# A minibinder interface on gluconokinase

Target, gluconokinase from Alphaproteobacteria: MAVCRSMLLVVMGVSGSGKTTIAQALARRLGLVFQDADDFHSAANIARMKAGIALTAADRAPWLATIAAWAKKQAESGQGGVLACSLLRRLYREQVLTGVPDRRLIYLRVKADILRARLEHRSGHFMPASLLDSQLATLEEPADTEHALTVDAGQSPDAVVAEIIRRL

Starting binder, 69 residues: SEEERERLRKMLEKLFRDLMKYLEAEGDKEKIRFLKKQKEIVEKRFKERGGTKEVFREAIDELEILFGF

Structure prediction before any mutation:
Amino acid sequence: MAVCRSMLLVVMGVSGSGKTTIAQALARRLGLVFQDADDFHSAANIARMKAGIALTAADRAPWLATIAAWAKKQAESGQGGVLACSLLRRLYREQVLTGVPDRRLIYLRVKADILRARLEHRSGHFMPASLLDSQLATLEEPADTEHALTVDAGQSPDAVVAEIIRRL
Amino acid sequence: SEEERERLRKMLEKLFRDLMKYLEAEGDKEKIRFLKKQKEIVEKRFKERGGTKEVFREAIDELEILFGF
């Protein structure tokens, strides 16, 4: 399948599922730009944090709007790209993806037991089990109508990337 | 769902405790101060709106913005 050069690929999943690693590898293999959604944190949110002002759900809206604008620009220009973004809630996927042509949602699915085993073997990265449990509790897996490409990310990164490219 | 609401509340309490321990070990006083304030807001929200799944989701989303996870 050679259509990926103009597509926007959106890689979602919980923390530790490999979103950034897989998205970067896909971008390299397909000649597309890579973008991490975390790079779009607003200066206003950072200022609130430094001032000790708690964040609310409304503070997420500018971040999501920036991501959505970037996604639309890349898809409409034909440049495409690979975006790493958690997108654990369907509402957020809709906000980012609605009106974006030629895009594909990729869901990196990892069984909780495998993810916990990975965390036990990683050095230098701390993710408490309570964070994983909390993210899994908020996760709304893509519905069939979202047409996500769901991949078992318990596989090695190379195997995950190869499978995604084969199924695109 | 009353059982699920209590479970979510306990999950969130444990998450804040674990994040606080992590930040204290790193010595990041700015994030510690912010996490304490965020915890107070979330706890107030739970009391006022109940321990609903939406309040839980809001809390996790806000922590993602704050800590990038």

The starting binder met the site with three helices. Helix 1 lay along the target stretch from F126 to A137, and helix 2 covered target M49 to L55. Helix 3 crossed a polar surface that included target R60, R89, Y92, T138 and E140, then ended in a short tail.

All structures and binding effects described here were predicted by computation, and none was measured in a laboratory. Each trial edited the baseline, meaning the best design up to that point, and its edits were carried forward only if it outperformed that design.

## Helix 1 and the tail

Trial 1 made the edits L15->F + D18->E. Binder L15 had rested against target S130 and L131, while D18 touched target P128 and hydrogen-bonded to S130. The variant underperformed the baseline in silico by a wide margin, and it could not be placed reliably on the target. Both edits enlarged a side chain, so crowding was a plausible cause, though neither could be blamed individually.

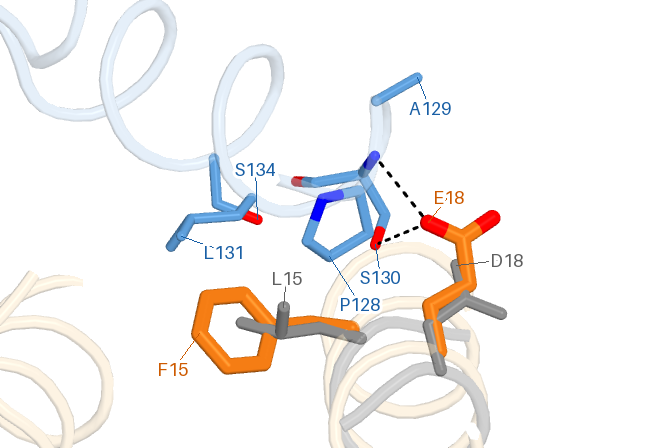
L15->F + D18->E near target P128, S130 and L131, with old side chains in gray, new ones in orange and target residues in blue. These views use one predicted model apiece and draw its polar contacts as dashes; the description keeps to bonds found in a majority of the models.

Trial 2 combined M11->Y + F69->H. Binder M11 had lain against target D133 and A137, and F69 against target L131. In silico, this pair underperformed badly. No dependable binding arrangement emerged. A rigid ring may have fitted poorly in place of the flexible methionine, but the tail edit could also have contributed.

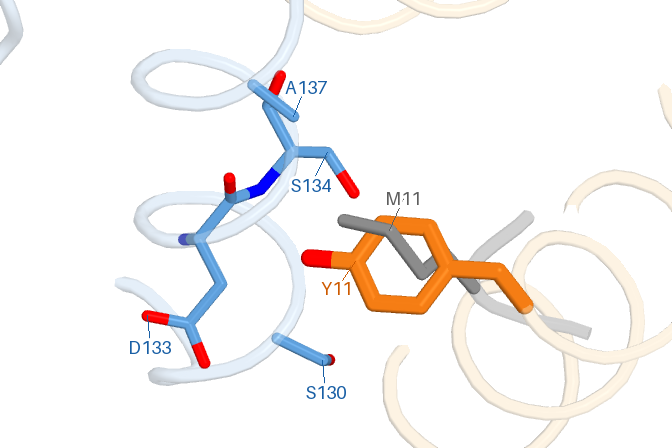
M11->Y beside target S130, D133, S134 and A137.

## Helix 3 and the polar surface

Trial 3 tested I60->E alone, at a position that sat against target S134 and T138. It underperformed the baseline in silico. The glutamate kept both neighbours and added a hydrogen bond to target S134, and binder K31 gained contact with target M49. Taking a carboxylate out of water is costly, and the new bond probably did not repay that cost where isoleucine had supplied a nonpolar surface.

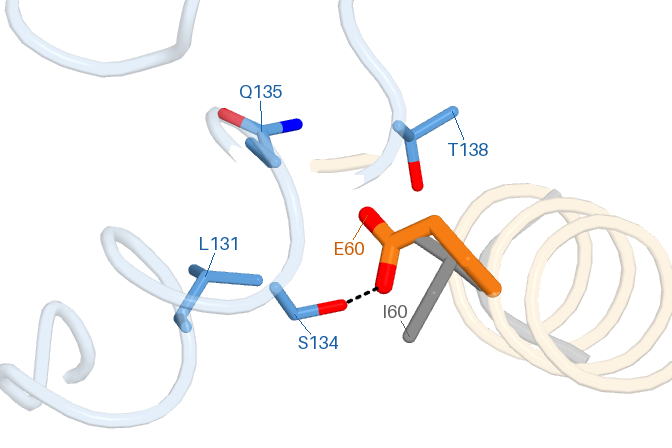
I60->E among target L131, S134, Q135 and T138.

Trial 4 introduced E64->P + L66->F. Binder E64 had hydrogen-bonded to target S86 while lying near the like-charged target D38, and L66 had touched target M49. The result underperformed in silico. P64 only grazed target Q135, F66 scarcely reached target M49, and the salt bridge to target R60 passed from binder D61 to E62. Proline removed a polar group and may have distorted the helix, although the looser contact at position 66 offered another explanation.

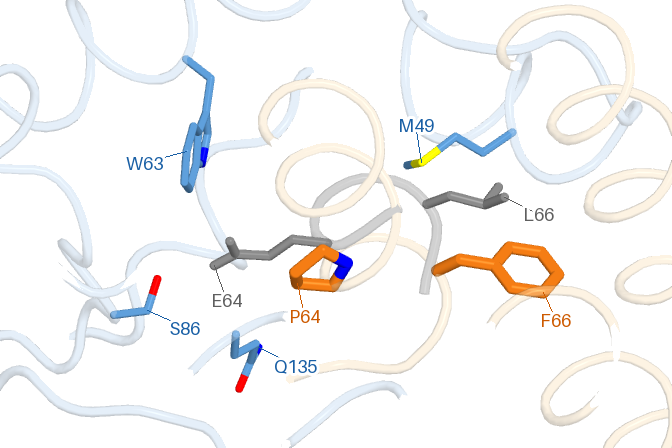
E64->P + L66->F with target M49, W63, S86 and Q135.

Trial 5 paired D61->S + I65->M. Binder D61 had formed salt bridges with target R60 and R89 and a hydrogen bond with Y92, while I65 contacted target H41, L55 and R60. This variant outperformed the baseline in silico and replaced it. S61 gave up the salt bridges but kept the bond to target Y92, and M65 lay against target L55, D59 and R60. Binder R57 gained a hydrogen bond to the backbone of target T138, and binder E64 no longer sat close to target D38. A smaller residue and a more flexible one may together have let helix 3 settle more comfortably.

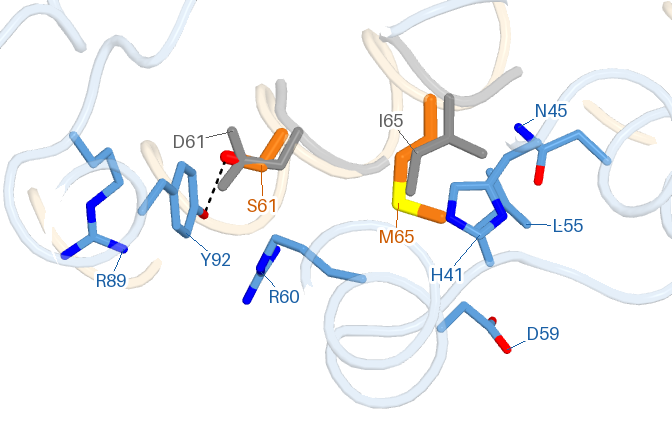
D61->S + I65->M facing target H41, L55, D59, R60, R89 and Y92.

## Helix 2, the ends of helix 3 and the tail

Trial 6 made K37->I + F67->W. Binder K37 had touched target G52, and F67 had no consistent partner. In silico, the variant underperformed the new baseline. I37 still met target G52, and W67 found no lasting contact. Binder E62 gained a salt bridge to target R60, but binder Q38 and E62 lost their hydrogen bonds to the target backbone at L55 and A57. The added hydrophobic bulk seemed to disturb nearby polar contacts without finding new partners.

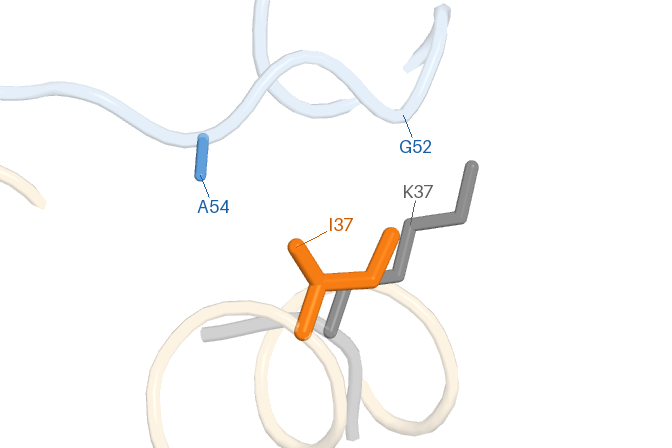
K37->I next to target G52 and A54.

Trial 7 combined E54->R + E64->F. Binder E54 had formed a salt bridge with target R89, and in this baseline E64 hydrogen-bonded to target Q135. The pair underperformed severely in silico, leaving no trustworthy model of the complex. Either edit could have been responsible, since one would set a positive charge opposite an arginine and the other removed a hydrogen-bonding side chain.

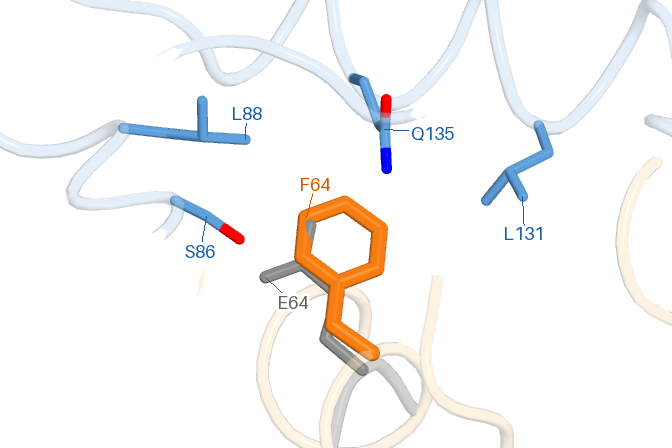
E64->F near target S86, L88, L131 and Q135.

Trial 8 tested G68->I in the tail, where the glycine had only brushed target D38. It performed about level with the baseline in silico and was not kept. I68 reached target H41, and binder L19, F56 and F67 gained contacts with target P128, T138 and M127, respectively. However, binder S61 lost its packing against target Y92, and M65 drew away from target D59 and R60. The gains and losses may have cancelled.

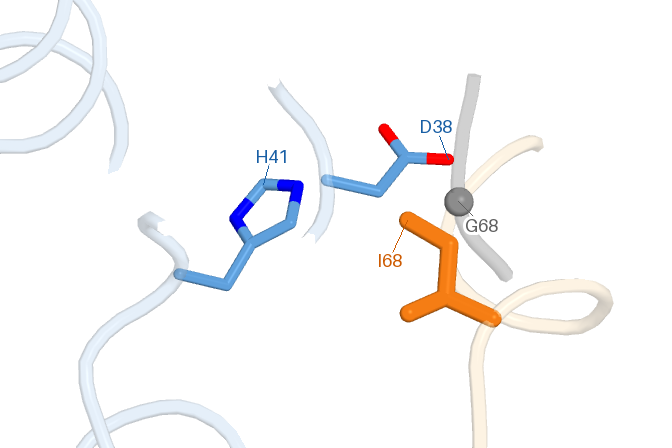
G68->I beside target D38 and H41.

Trial 9 made M11->Y + F69->V. Binder M11 had contacted target D133 and A137, while F69 in this baseline just skimmed target D38. The design underperformed heavily in silico, and its position on the target was uncertain. Sharing Y11 with trial 2 cast suspicion on the tyrosine, but both trials also replaced F69, so neither isolated it.

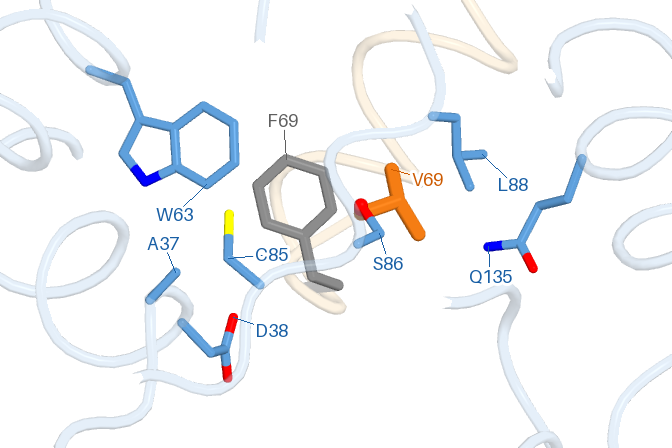
F69->V among target D38, W63, S86, L88 and Q135.

## Around target R89 and the D133–E140 stretch

Trial 10 tested R57->K alone. The binder arginine had touched target R89, T138 and E140, with a salt bridge to E140 and a hydrogen bond to the T138 backbone, and its charge lay close to that of R89. Lysine outperformed it in silico and entered the baseline. K57 lost the backbone bond but kept the salt bridge and still touched target R89 and T138, now without the close approach of like charges. Binder E62 also gained a salt bridge to target R60. The smaller charged group probably served target E140 with less repulsion from R89.

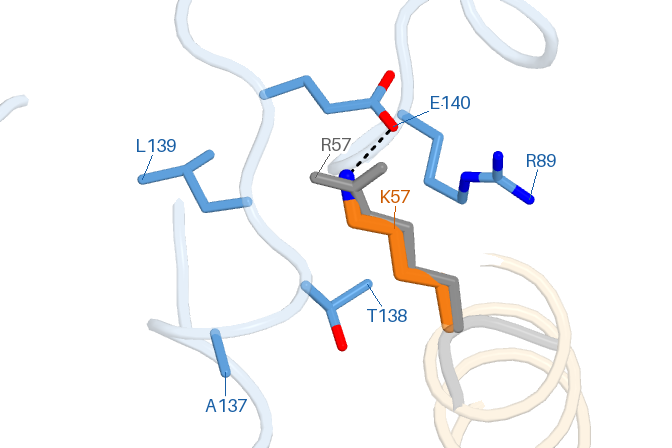
R57->K with target R89, T138 and E140.

Trial 11 paired M11->R + I41->E. Binder M11 had leaned on target D133, and I41 on target A54. In silico, the variant underperformed by a large margin. R11 touched target A137 instead, and E41 stayed against target A54. Binder M65 lost its contacts with target L55 and D59 and its backbone hydrogen bond to target N45. Two hydrophobic side chains had become charged, and this trial alone could not show which mattered.

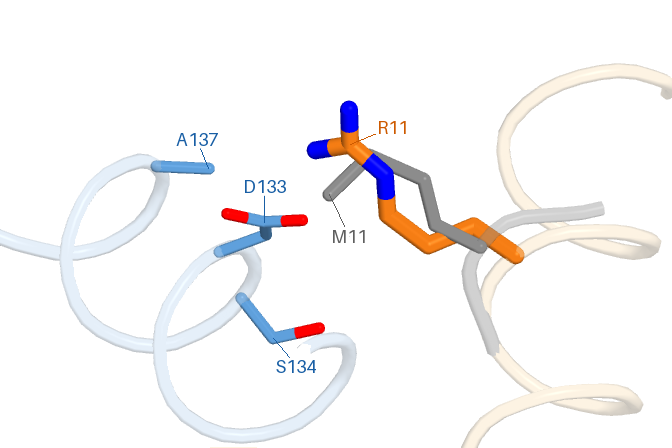
M11->R against target D133, S134 and A137.

Trial 12 introduced E26->Q + F69->Q. Binder E26 had no stable target contact, and F69 had rested on target L131. The variant roughly matched the baseline in silico, so neither edit was retained. Q26 made no steady contact either. Q69 lay against target D38, W63 and S86, hydrogen-bonded to S86, and used its own backbone to bond to target K19 and D38. Meanwhile binder E62 lost its salt bridge to target R60, and M65 its bond to target N45. The tail apparently could adopt a polar arrangement, but with no net benefit.

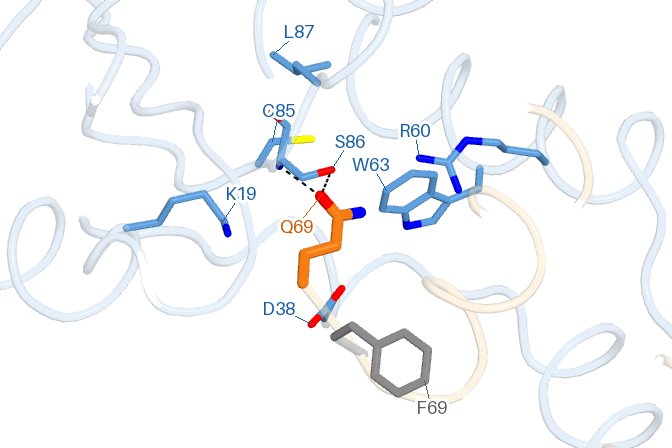
F69->Q near target K19, D38, W63 and S86.

Trial 13 made K14->R + K57->I. Binder K14 had touched target S130, while K57 lay against target R89 and T138 and paired with E140. This combination underperformed in silico. R14 made only glancing contact with target S130 and D133. I57 kept the packing but lost the salt bridge, and the links from binder E54 to target R89 and from binder S61 to target Y92 also disappeared. Thinning this polar network was a likely cause, though R14 may have shared in it.

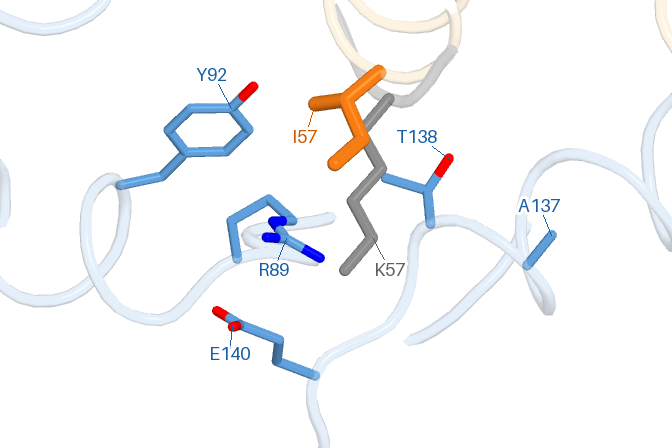
K57->I among target R89, Y92, T138 and E140.

Trial 14 tested M11->R by itself, replacing the methionine that lay against target D133. The single edit greatly underperformed the baseline in silico. R11 hardly engaged target D133, S134 or A137, and formed no salt bridge despite the nearby aspartate. Binder L19 and Y22 gained contacts with the target loop around M127, while binder M65 lost its bond to target N45. This edit was thus enough to account for a loss like that in trial 11. The spot probably suited a flexible nonpolar chain better than a long charged one.

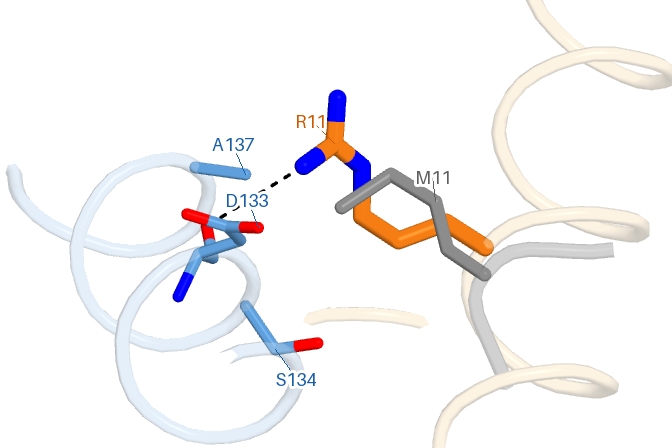
M11->R beside target D133, S134 and A137.

Trial 15 combined K57->Q + M65->I. Binder K57 had contacted target R89, T138 and E140. M65 had touched target L55, D59, R60 and W63, with its backbone bonded to target N45. In silico, the outcome was essentially unchanged, and the baseline stayed. Q57 hydrogen-bonded to target E140 and the T138 backbone. I65 met target H41, R60 and W63, and its backbone bonded to H41 and N45. A neutral hydrogen-bond donor may have substituted for lysine, although opposing effects of the two edits could not be excluded.

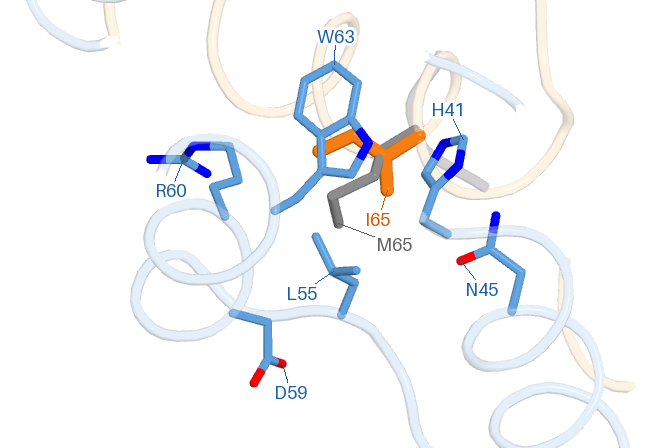
M65->I with target H41, N45, L55, D59, R60 and W63.

## The target loop at A54 and the surface near S86

Trial 16 paired E26->Q + I41->E. Binder E26 had lacked a regular partner, and I41 had sat against target A54. The variant outperformed the baseline in silico, and both edits were carried forward. Q26 still had no steady contact, and E41 still touched target A54. Binder L15 and D18 gained contact with target F126, F34 shifted from target A54 to R48, and E62 lost its bond to the backbone of target A57. These contacts did not clearly explain the gain, and neither edit was tested alone.

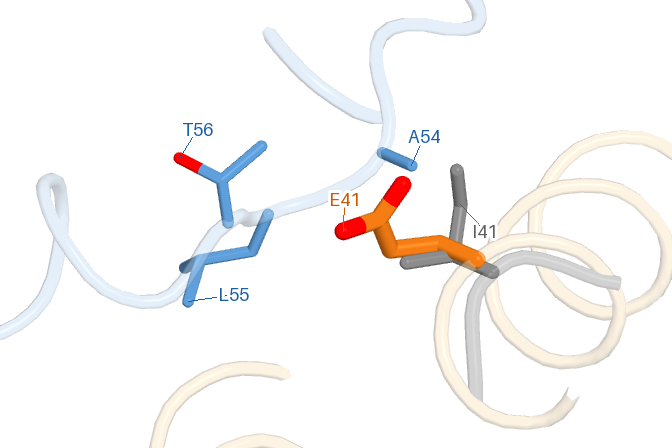
I41->E next to target A54, L55 and T56.

Trial 17 made M11->R + F34->W. Binder M11 had touched target D133 and A137, and F34 had covered target R48, M49, G52 and I53. The pair underperformed sharply in silico and gave no reliable bound structure. R11 had already caused a large loss on its own, so little could be inferred about the tryptophan.

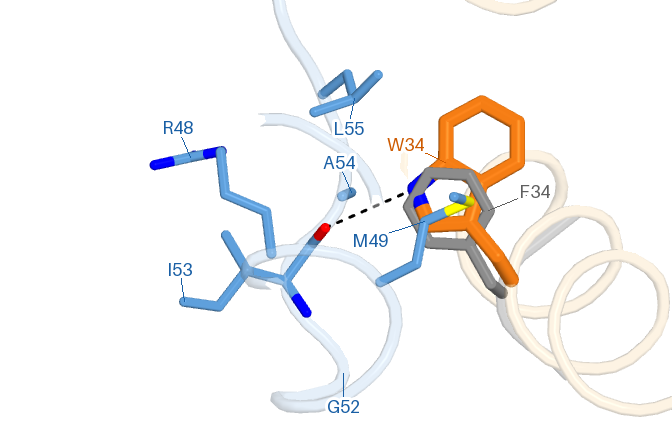
F34->W near target R48, M49, G52 and I53.

Trial 18 combined E64->I + F69->Q. Binder E64 had hydrogen-bonded to target S86 and Q135, and F69 had lain against target F126 and L131. In silico, this design underperformed the baseline by a long way, with no convincing placement on the target. Because Q69 had been tolerated in trial 12, loss of the E64 hydrogen bonds was the likelier cause, though the baseline had changed in between.

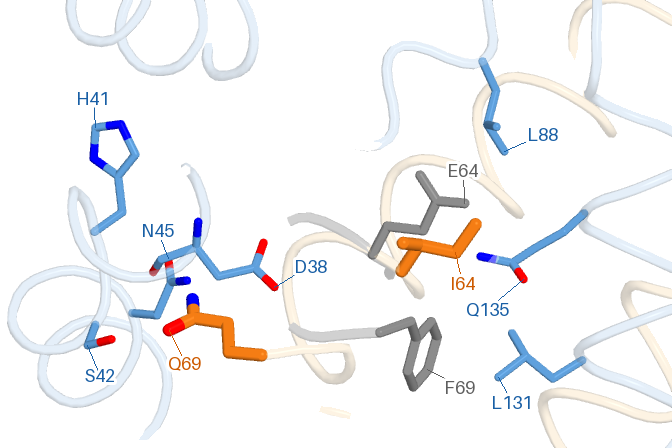
E64->I + F69->Q, with the variant laid onto the earlier design's pose, near target D38, H41, L88, L131 and Q135.

## The whole interface

The best design came from trial 16 and carried E26->Q + I41->E + R57->K + D61->S + I65->M. It far outperformed the starting binder in silico, and its interface was predicted with confidence.

Final sequence: SEEERERLRKMLEKLFRDLMKYLEAQGDKEKIRFLKKQKEEVEKRFKERGGTKEVFKEAISELEMLFGF

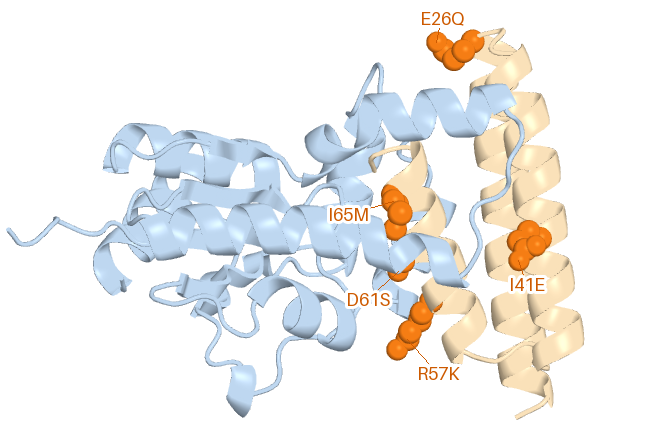
The final complex, with the target in pale blue, the binder in pale orange and side chains that differ from the start as orange spheres.

On binder helix 1, the predictions favored methionine at position 11, against target D133 and A137. Every variant with arginine or tyrosine there fared far worse, as did enlarging L15 and D18 together. On helix 2, the favored design kept F34 over target R48 to I53 and accepted glutamate at 41, introduced together with Q26.

On helix 3, the predictions favored nonpolar isoleucine at 60 against target S134 and T138, surrounded by well-matched polar residues. These were lysine at 57 for target E140 (or possibly glutamine), glutamate at 54 for target R89, and glutamate at 64 for target S86 and Q135, though the evidence for both glutamates came from paired edits. Serine at 61, bonded to target Y92, and methionine at 65 were favored as a pair.

The predictions argued against a charge at binder position 11 or 60, positive charge crowding target R89, and a nonpolar residue at binder position 64. Extra tail contacts brought no predicted gain in binding when helix 3 lost contacts in exchange.